User: The target is an alpha/beta hydrolase from Actinomycetes, possibly just one domain: MVLVHGTRTSSVIWRRQVEALERSGHPTVALDLPGHGLRAHERFSLVGALAAIDDAVDSCPEPPLLVGLSLGGYTSLAYARQHGEKVAGVVLAGCSTEIKGKPLRAYRRASGMVTRALRMGGPDWHVVTDMLTELAGYSPLADLRRTAVPVWLVNGRRDPLRLDERRYLDARPGTRLTVVPNAGHDVNSHAPVAFNRILLDALHELRNRGGLAIA

The starting minibinder is: MIEKFKFDEDEDSEEYLRKFLKGDKSEAAKRFLERAKKLFDKGYKAVEVEKEPVNSEDDDDDDDPSVLLTVILVKDGKVITLSYRLVSEDELKR

Computed backbone of the complex, before any changes:
């Protein structure tokens, strides 16, 4: 299983998942995206994000399940679309917005104000602006229509960013939606027991399809 | 509490990690070392090893508490974290 964190966080957000999955005998690999965690000195880029995911995927002896939260969801979906033969499936957590065509100027300005109000790492918090710039033309809906691997969509009921959830389901029929009660955007930390169960169920389904078998 | 072990820049971190897990013959340890080897072959180096007790949800006796081993690997600014749950004697019977 490869774990891809969200904006302004790092691989450490997956601690509750790592513990539960490793206890159940499911290996985990986490990474830091450019501009995040131990890579906070770098600028974020989509090319750099895909390269980081590719190294993590290549470290796996068999095609892994990709699990991405928010930004990690968008970058994981883009990866799975481009390299579907290298992954067994993708879980999109807190990842339900069609980015292409949104009014990014207002969003970018608002996120800059939030970043300054929140005392988040390093002196220059450009990562949200970089993310929005790099993803400005990105269409998760287009990638969903073309992705050959199984897709799970996992959203907290109180997540205000569930703007295009219905459109995600319409774009890829057979996508499994789970809405987690009592959870917001950070569903993996808000409801870790429920989230961990969803991941284990996805792995079990993939084993029944023979997608995780060691060749 | 998390315990951290950092490697010096001239240490052979791949050899150290192999020696660190040499006594562990489990399939989980073998798979972990295979994942690590693929990253070492790509030019990654382990820079830090962290140990964390993970007996948080079970207040049983402290006999054989589980330890989560976390290895932080770096290459040209890229960062990947591998995890390995150290196998207790009870779990070797599985």

Reply: Every structure, gain, loss and neutral effect described here is a computational estimate, not a measurement.

User: Does R31E/K78I/I80L disrupt the binder's association with the target?

Reply: No, association is predicted to improve. On the binder's edge strand, I78 trades lysine's contacts with target R39 and D55, the latter a salt bridge, for nonpolar contact with A52. L80 keeps target D55 and A56 and adds L31. Binder E31, on a helix, now grazes target P27 and P61. Better hydrophobic packing may explain the gain, though no mutation is isolated. This mutant becomes the best design so far, the baseline for what follows.

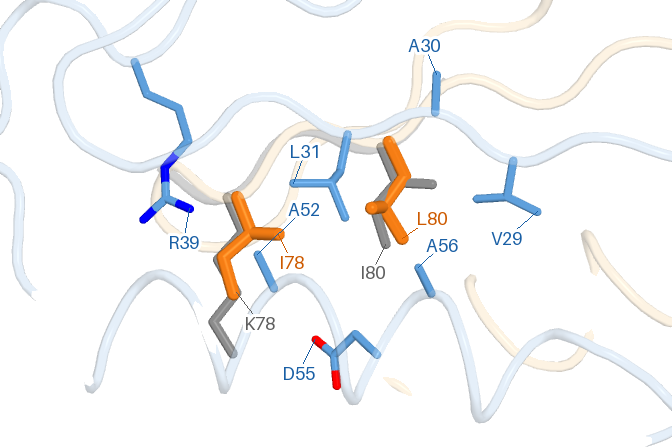
I80L and K78I near target L31, A52, D55 and A56, with old side chains gray, new ones orange and target residues blue. Throughout, dashed lines are the polar contacts of just the one model drawn; the text counts only contacts that most of the models share.

User: Summarise the binding consequence of V54M/L68A.

Reply: Greatly reduced predicted binding. Loop residue M54 gains contact with target E22 and R23, but shortening strand residue L68 to alanine nearly removes its contact with E22. Binder E52 also loses its salt bridge to target R15. Lost packing and charge pairing may outweigh methionine's reach, and the mutant is dropped.

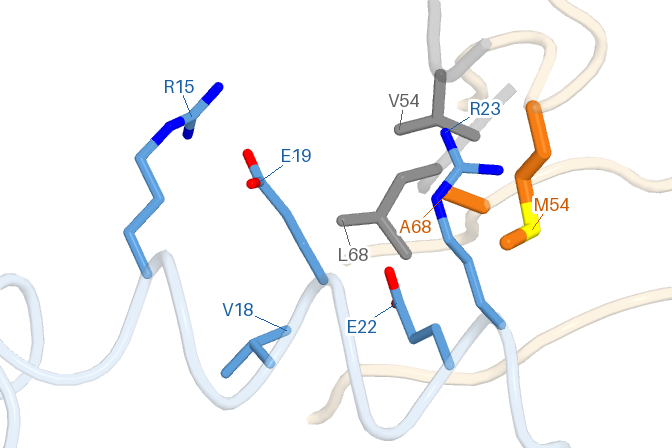
L68A and V54M near target R15, V18, E22 and R23.

User: If K42H/G77Q were made, would binding suffer?

Reply: Yes, predicted binding would suffer badly. The binder's helical K42 forms salt bridges with target D55 and D58, which the shorter, mostly neutral histidine would struggle to replace. Loop residue G77 hydrogen-bonds through its backbone to target R39, perhaps in a shape that needs glycine. The mutant cannot be placed reliably on the target, so these are inferences.

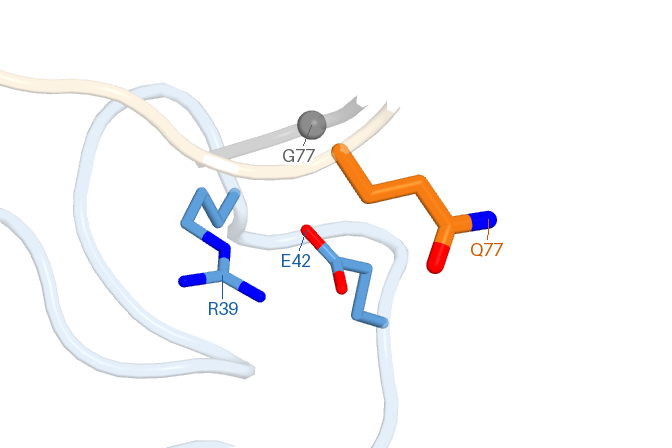
G77Q near target R39 and E42.

User: Give me a call on L68I/V79M: keep, cut, or indifferent?

Reply: Cut; predicted binding worsens sharply. Binder L68 touches target E22, while V79 pairs backbones with target D32 and nestles against L38 and R39. Methionine may fit that strand position poorly, or isoleucine may branch in the wrong place. Without a trustworthy model of the complex, the cause stays open.

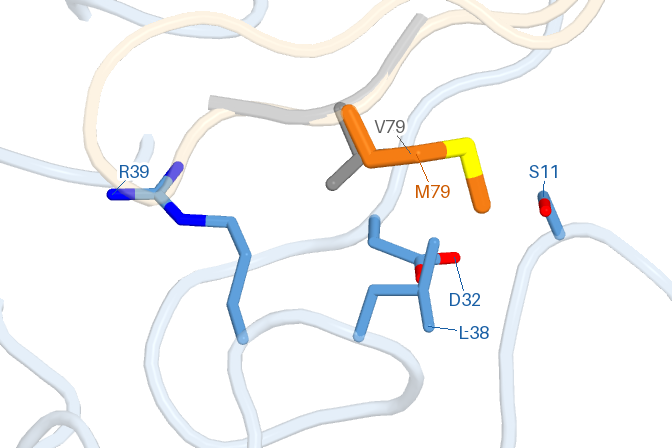
V79M near target D32, L38 and R39.

User: Estimate whether E31D/L82E improves, impairs, or maintains binding.

Reply: It likely impairs binding. The shorter D31 loses the light contact with target P27 and P61. E82, on the edge strand, still meets target V29, but puts a charge against a hydrophobic side chain that leucine probably suits better. Neither is kept.

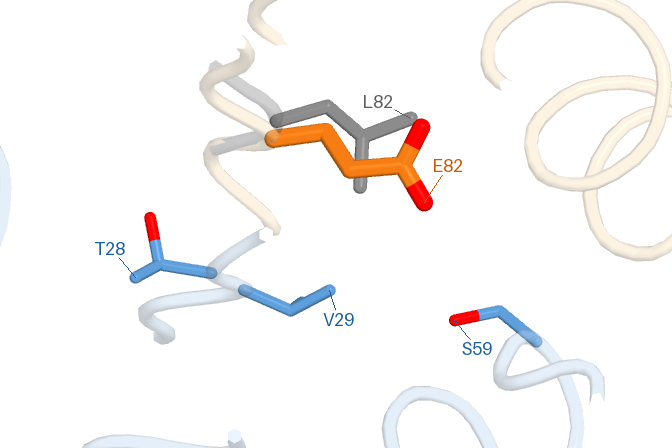
L82E near target T28, V29 and S59.

User: Verdict on S66D/R85F?

Reply: Predicted to be beneficial. Binder R85, on the edge strand, touches only target E22, whereas F85 lies against both E22 and R23. The ring may cover their aliphatic stems while removing a positive charge near R23. Loop position 66 makes no steady contact before or after, though its role is not tested separately. Both mutations join the best design so far.

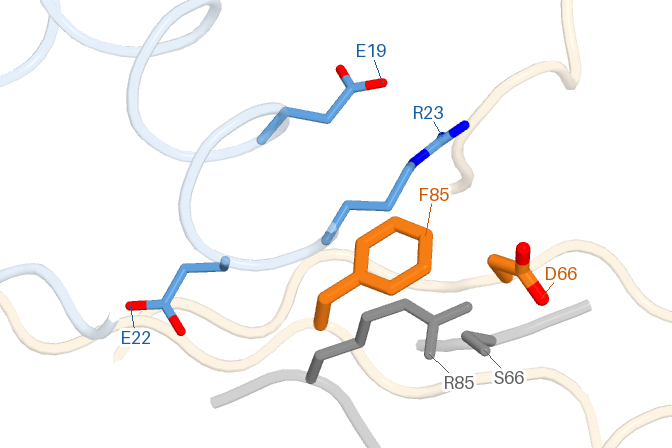
R85F and S66D near target E19, E22 and R23.

User: Does A28R/R35M disrupt association?

Reply: No, the prediction is stronger association. On the binder's helix, R28 forms a salt bridge with target E22 and touches G25 and P27, where alanine had no steady contact. M35 gives up arginine's hydrogen bond to the backbone of target T28, but rests against both P27 and P61, as binder E31 now does. Nonpolar proline rings plausibly suit methionine. Both mutations are carried forward.

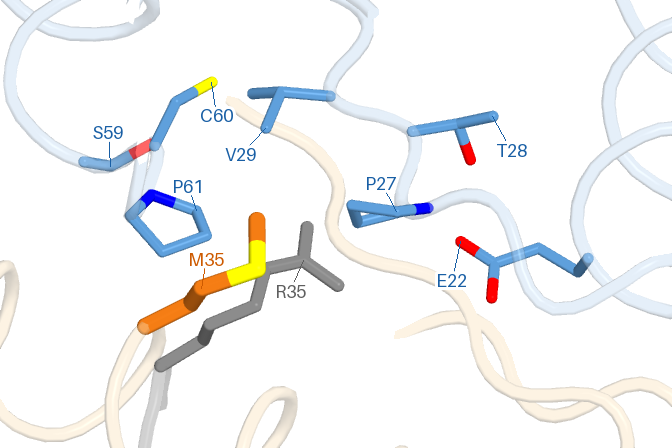
R35M near target P27, T28 and P61.

User: Summarise the consequence of M35A/S83R/F85V.

Reply: Much weaker predicted binding, with no dependable bound structure. The mutant shrinks M35, which covers the target's prolines, and F85, which covers target E22 and R23. It also replaces the small S83, beside target E22, with bulky arginine. Lost packing, crowding or both could be responsible.

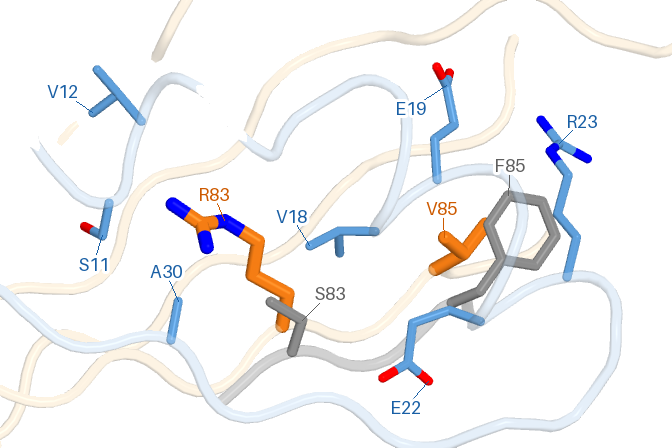
S83R and F85V near target V18, E22 and R23.

User: If K22E/N55P/V87K were made, would binding suffer?

Reply: No, it is expected to hold steady. All three are in binder loops. Position 22 stays clear of the target, P55 brushes target R23 as asparagine did, and K87 now brushes it too. Binder D66 gains a salt bridge to R23 without evident benefit, so the best design so far stands.

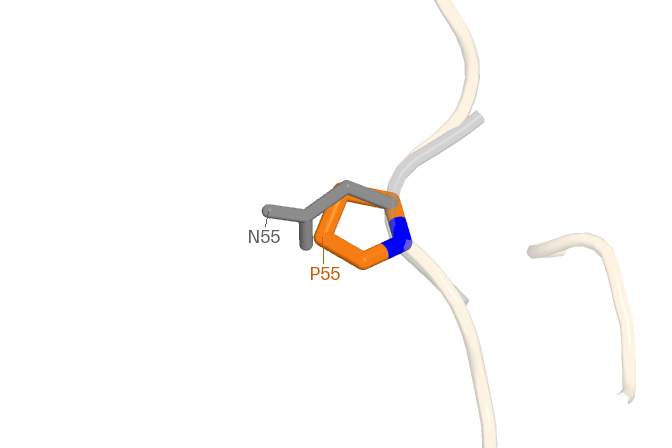
N55P, with no target residue close enough to draw.

User: Keep, cut, or indifferent on L73V/Y84F?

Reply: Indifferent; predicted binding is flat. Strand position 73 has no steady target contact with either residue, and position 84 only skims target E22 with or without its hydroxyl. Neither mutation is adopted.

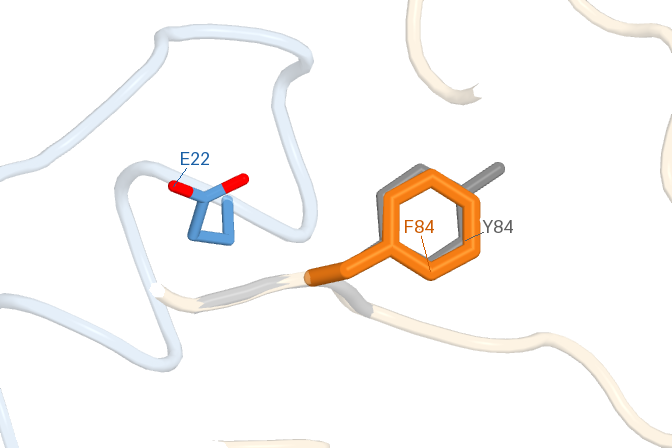
Y84F near target E22.

User: Estimate the effect of M35R/F85R.

Reply: It likely impairs binding severely. R35 regains its hydrogen bond to target T28 but loses P27, and binder R28 and E31 lose their proline contacts too. R85 still touches target E22 and R23, but puts like charges together. This supports nonpolar residues at these positions without showing which matters more. M35 and F85 stay.

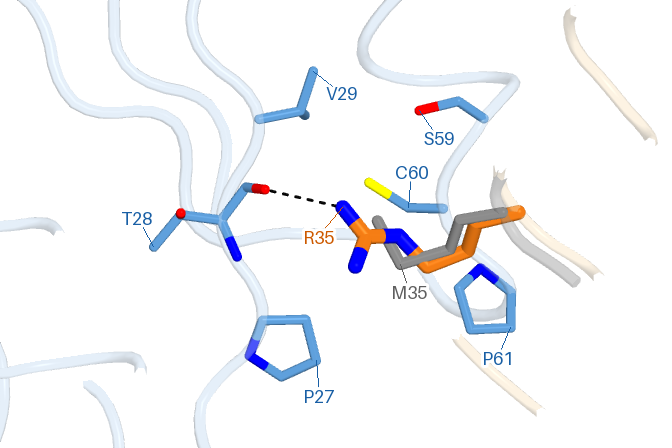
M35R near target P27, T28 and P61.

User: Verdict on K22E/V54I?

Reply: Neutral in the predictions, and not kept. Binder position 22 again makes no steady contact, and I54 touches target E19 just as valine does, so the extra carbon seems to add little.

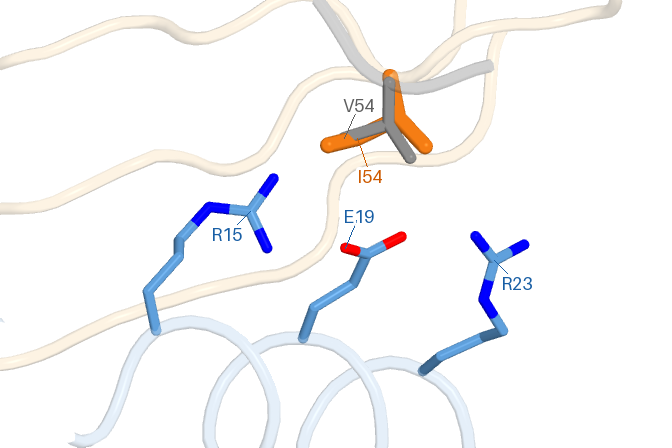
V54I near target R15, E19 and R23.

User: Does N55P/E91D disrupt association?

Reply: No, modelled association is essentially unaffected. P55 loses a faint contact with target R23, and neighbouring V54 leaves target E19, suggesting this loop contributes little. Helical position 91 is off the interface either way. The best design so far remains.

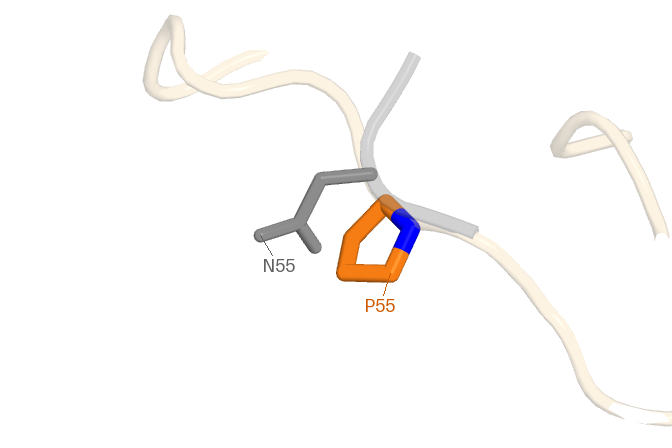
N55P, with no target residue near enough to show.

User: Summarise the consequence of F7K/E89A.

Reply: Predicted binding is about the same. Neither loop position 7 nor helical position 89 contacts the target steadily, before or after. Neither mutation is retained.

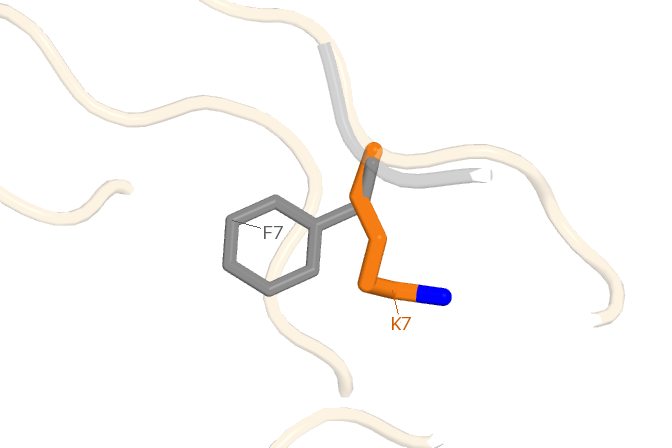
F7K, with no target residue within drawing range.

User: If L82A/S83V were made, would binding suffer?

Reply: Yes, heavily, by the predictions. A82 loses leucine's contact with target V29 and only grazes T28. V83 touches target V18 instead of E22 and pairs backbones with T28. Meanwhile binder M35 shifts toward target V29, and both it and E31 leave P61. The helix may be moving into the gap left by leucine. The mutant is discarded.

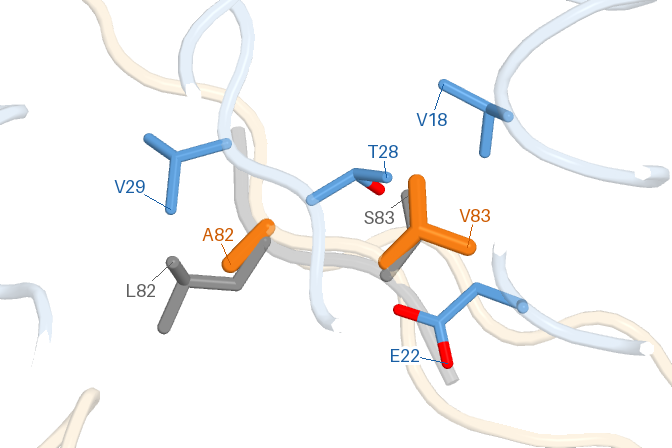
S83V and L82A near target V18, E22, T28 and V29.

User: And your call on D24V/V87K?

Reply: Indifferent; computed binding hardly moves. Loop position 24 stays off the interface, and K87 again makes only glancing contact with target R23. Neither is adopted.

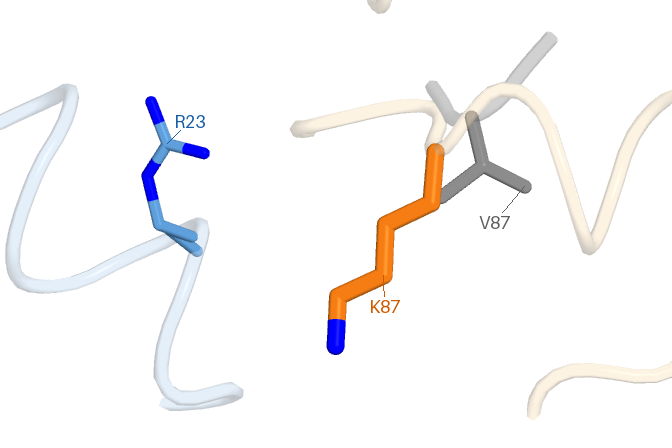
V87K near target R23.

User: Which design is best overall, and what does this target want?

Reply: The best carries A28R/R31E/R35M/S66D/K78I/I80L/R85F and is predicted to bind far better than the start, with a confidently modelled interface.

Its sequence is: MIEKFKFDEDEDSEEYLRKFLKGDKSERAKEFLEMAKKLFDKGYKAVEVEKEPVNSEDDDDDDDPDVLLTVILVKDGIVLTLSYFLVSEDELKR

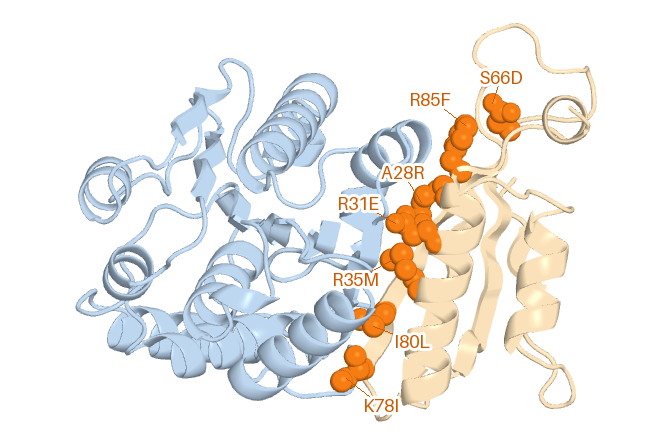
The final complex, with the target pale blue, the binder pale orange and side chains that differ from the start as orange spheres.

The predictions favor an edge strand whose V79 and T81 pair backbones with target D32 and A30. Its side chains are mostly hydrophobic: I78 against target A51 and A52, L80 against L31 and A56, L82 against V29, and F85 over E22 and R23. Next door, L68 covers target R15 and V18.

On the binder's helix, they favor M35 and the long E31 over the target's prolines, flanked by positive charges: R28 for target E22, and K42 for target D55 and D58.

They argue against arginine at binder positions 35 and 85, shrinking 35, 68, 82 or 85, charging 82, and replacing K42, G77, V79 or S83, although each was tested only alongside other mutations. Changes confined to peripheral positions bring no predicted gain.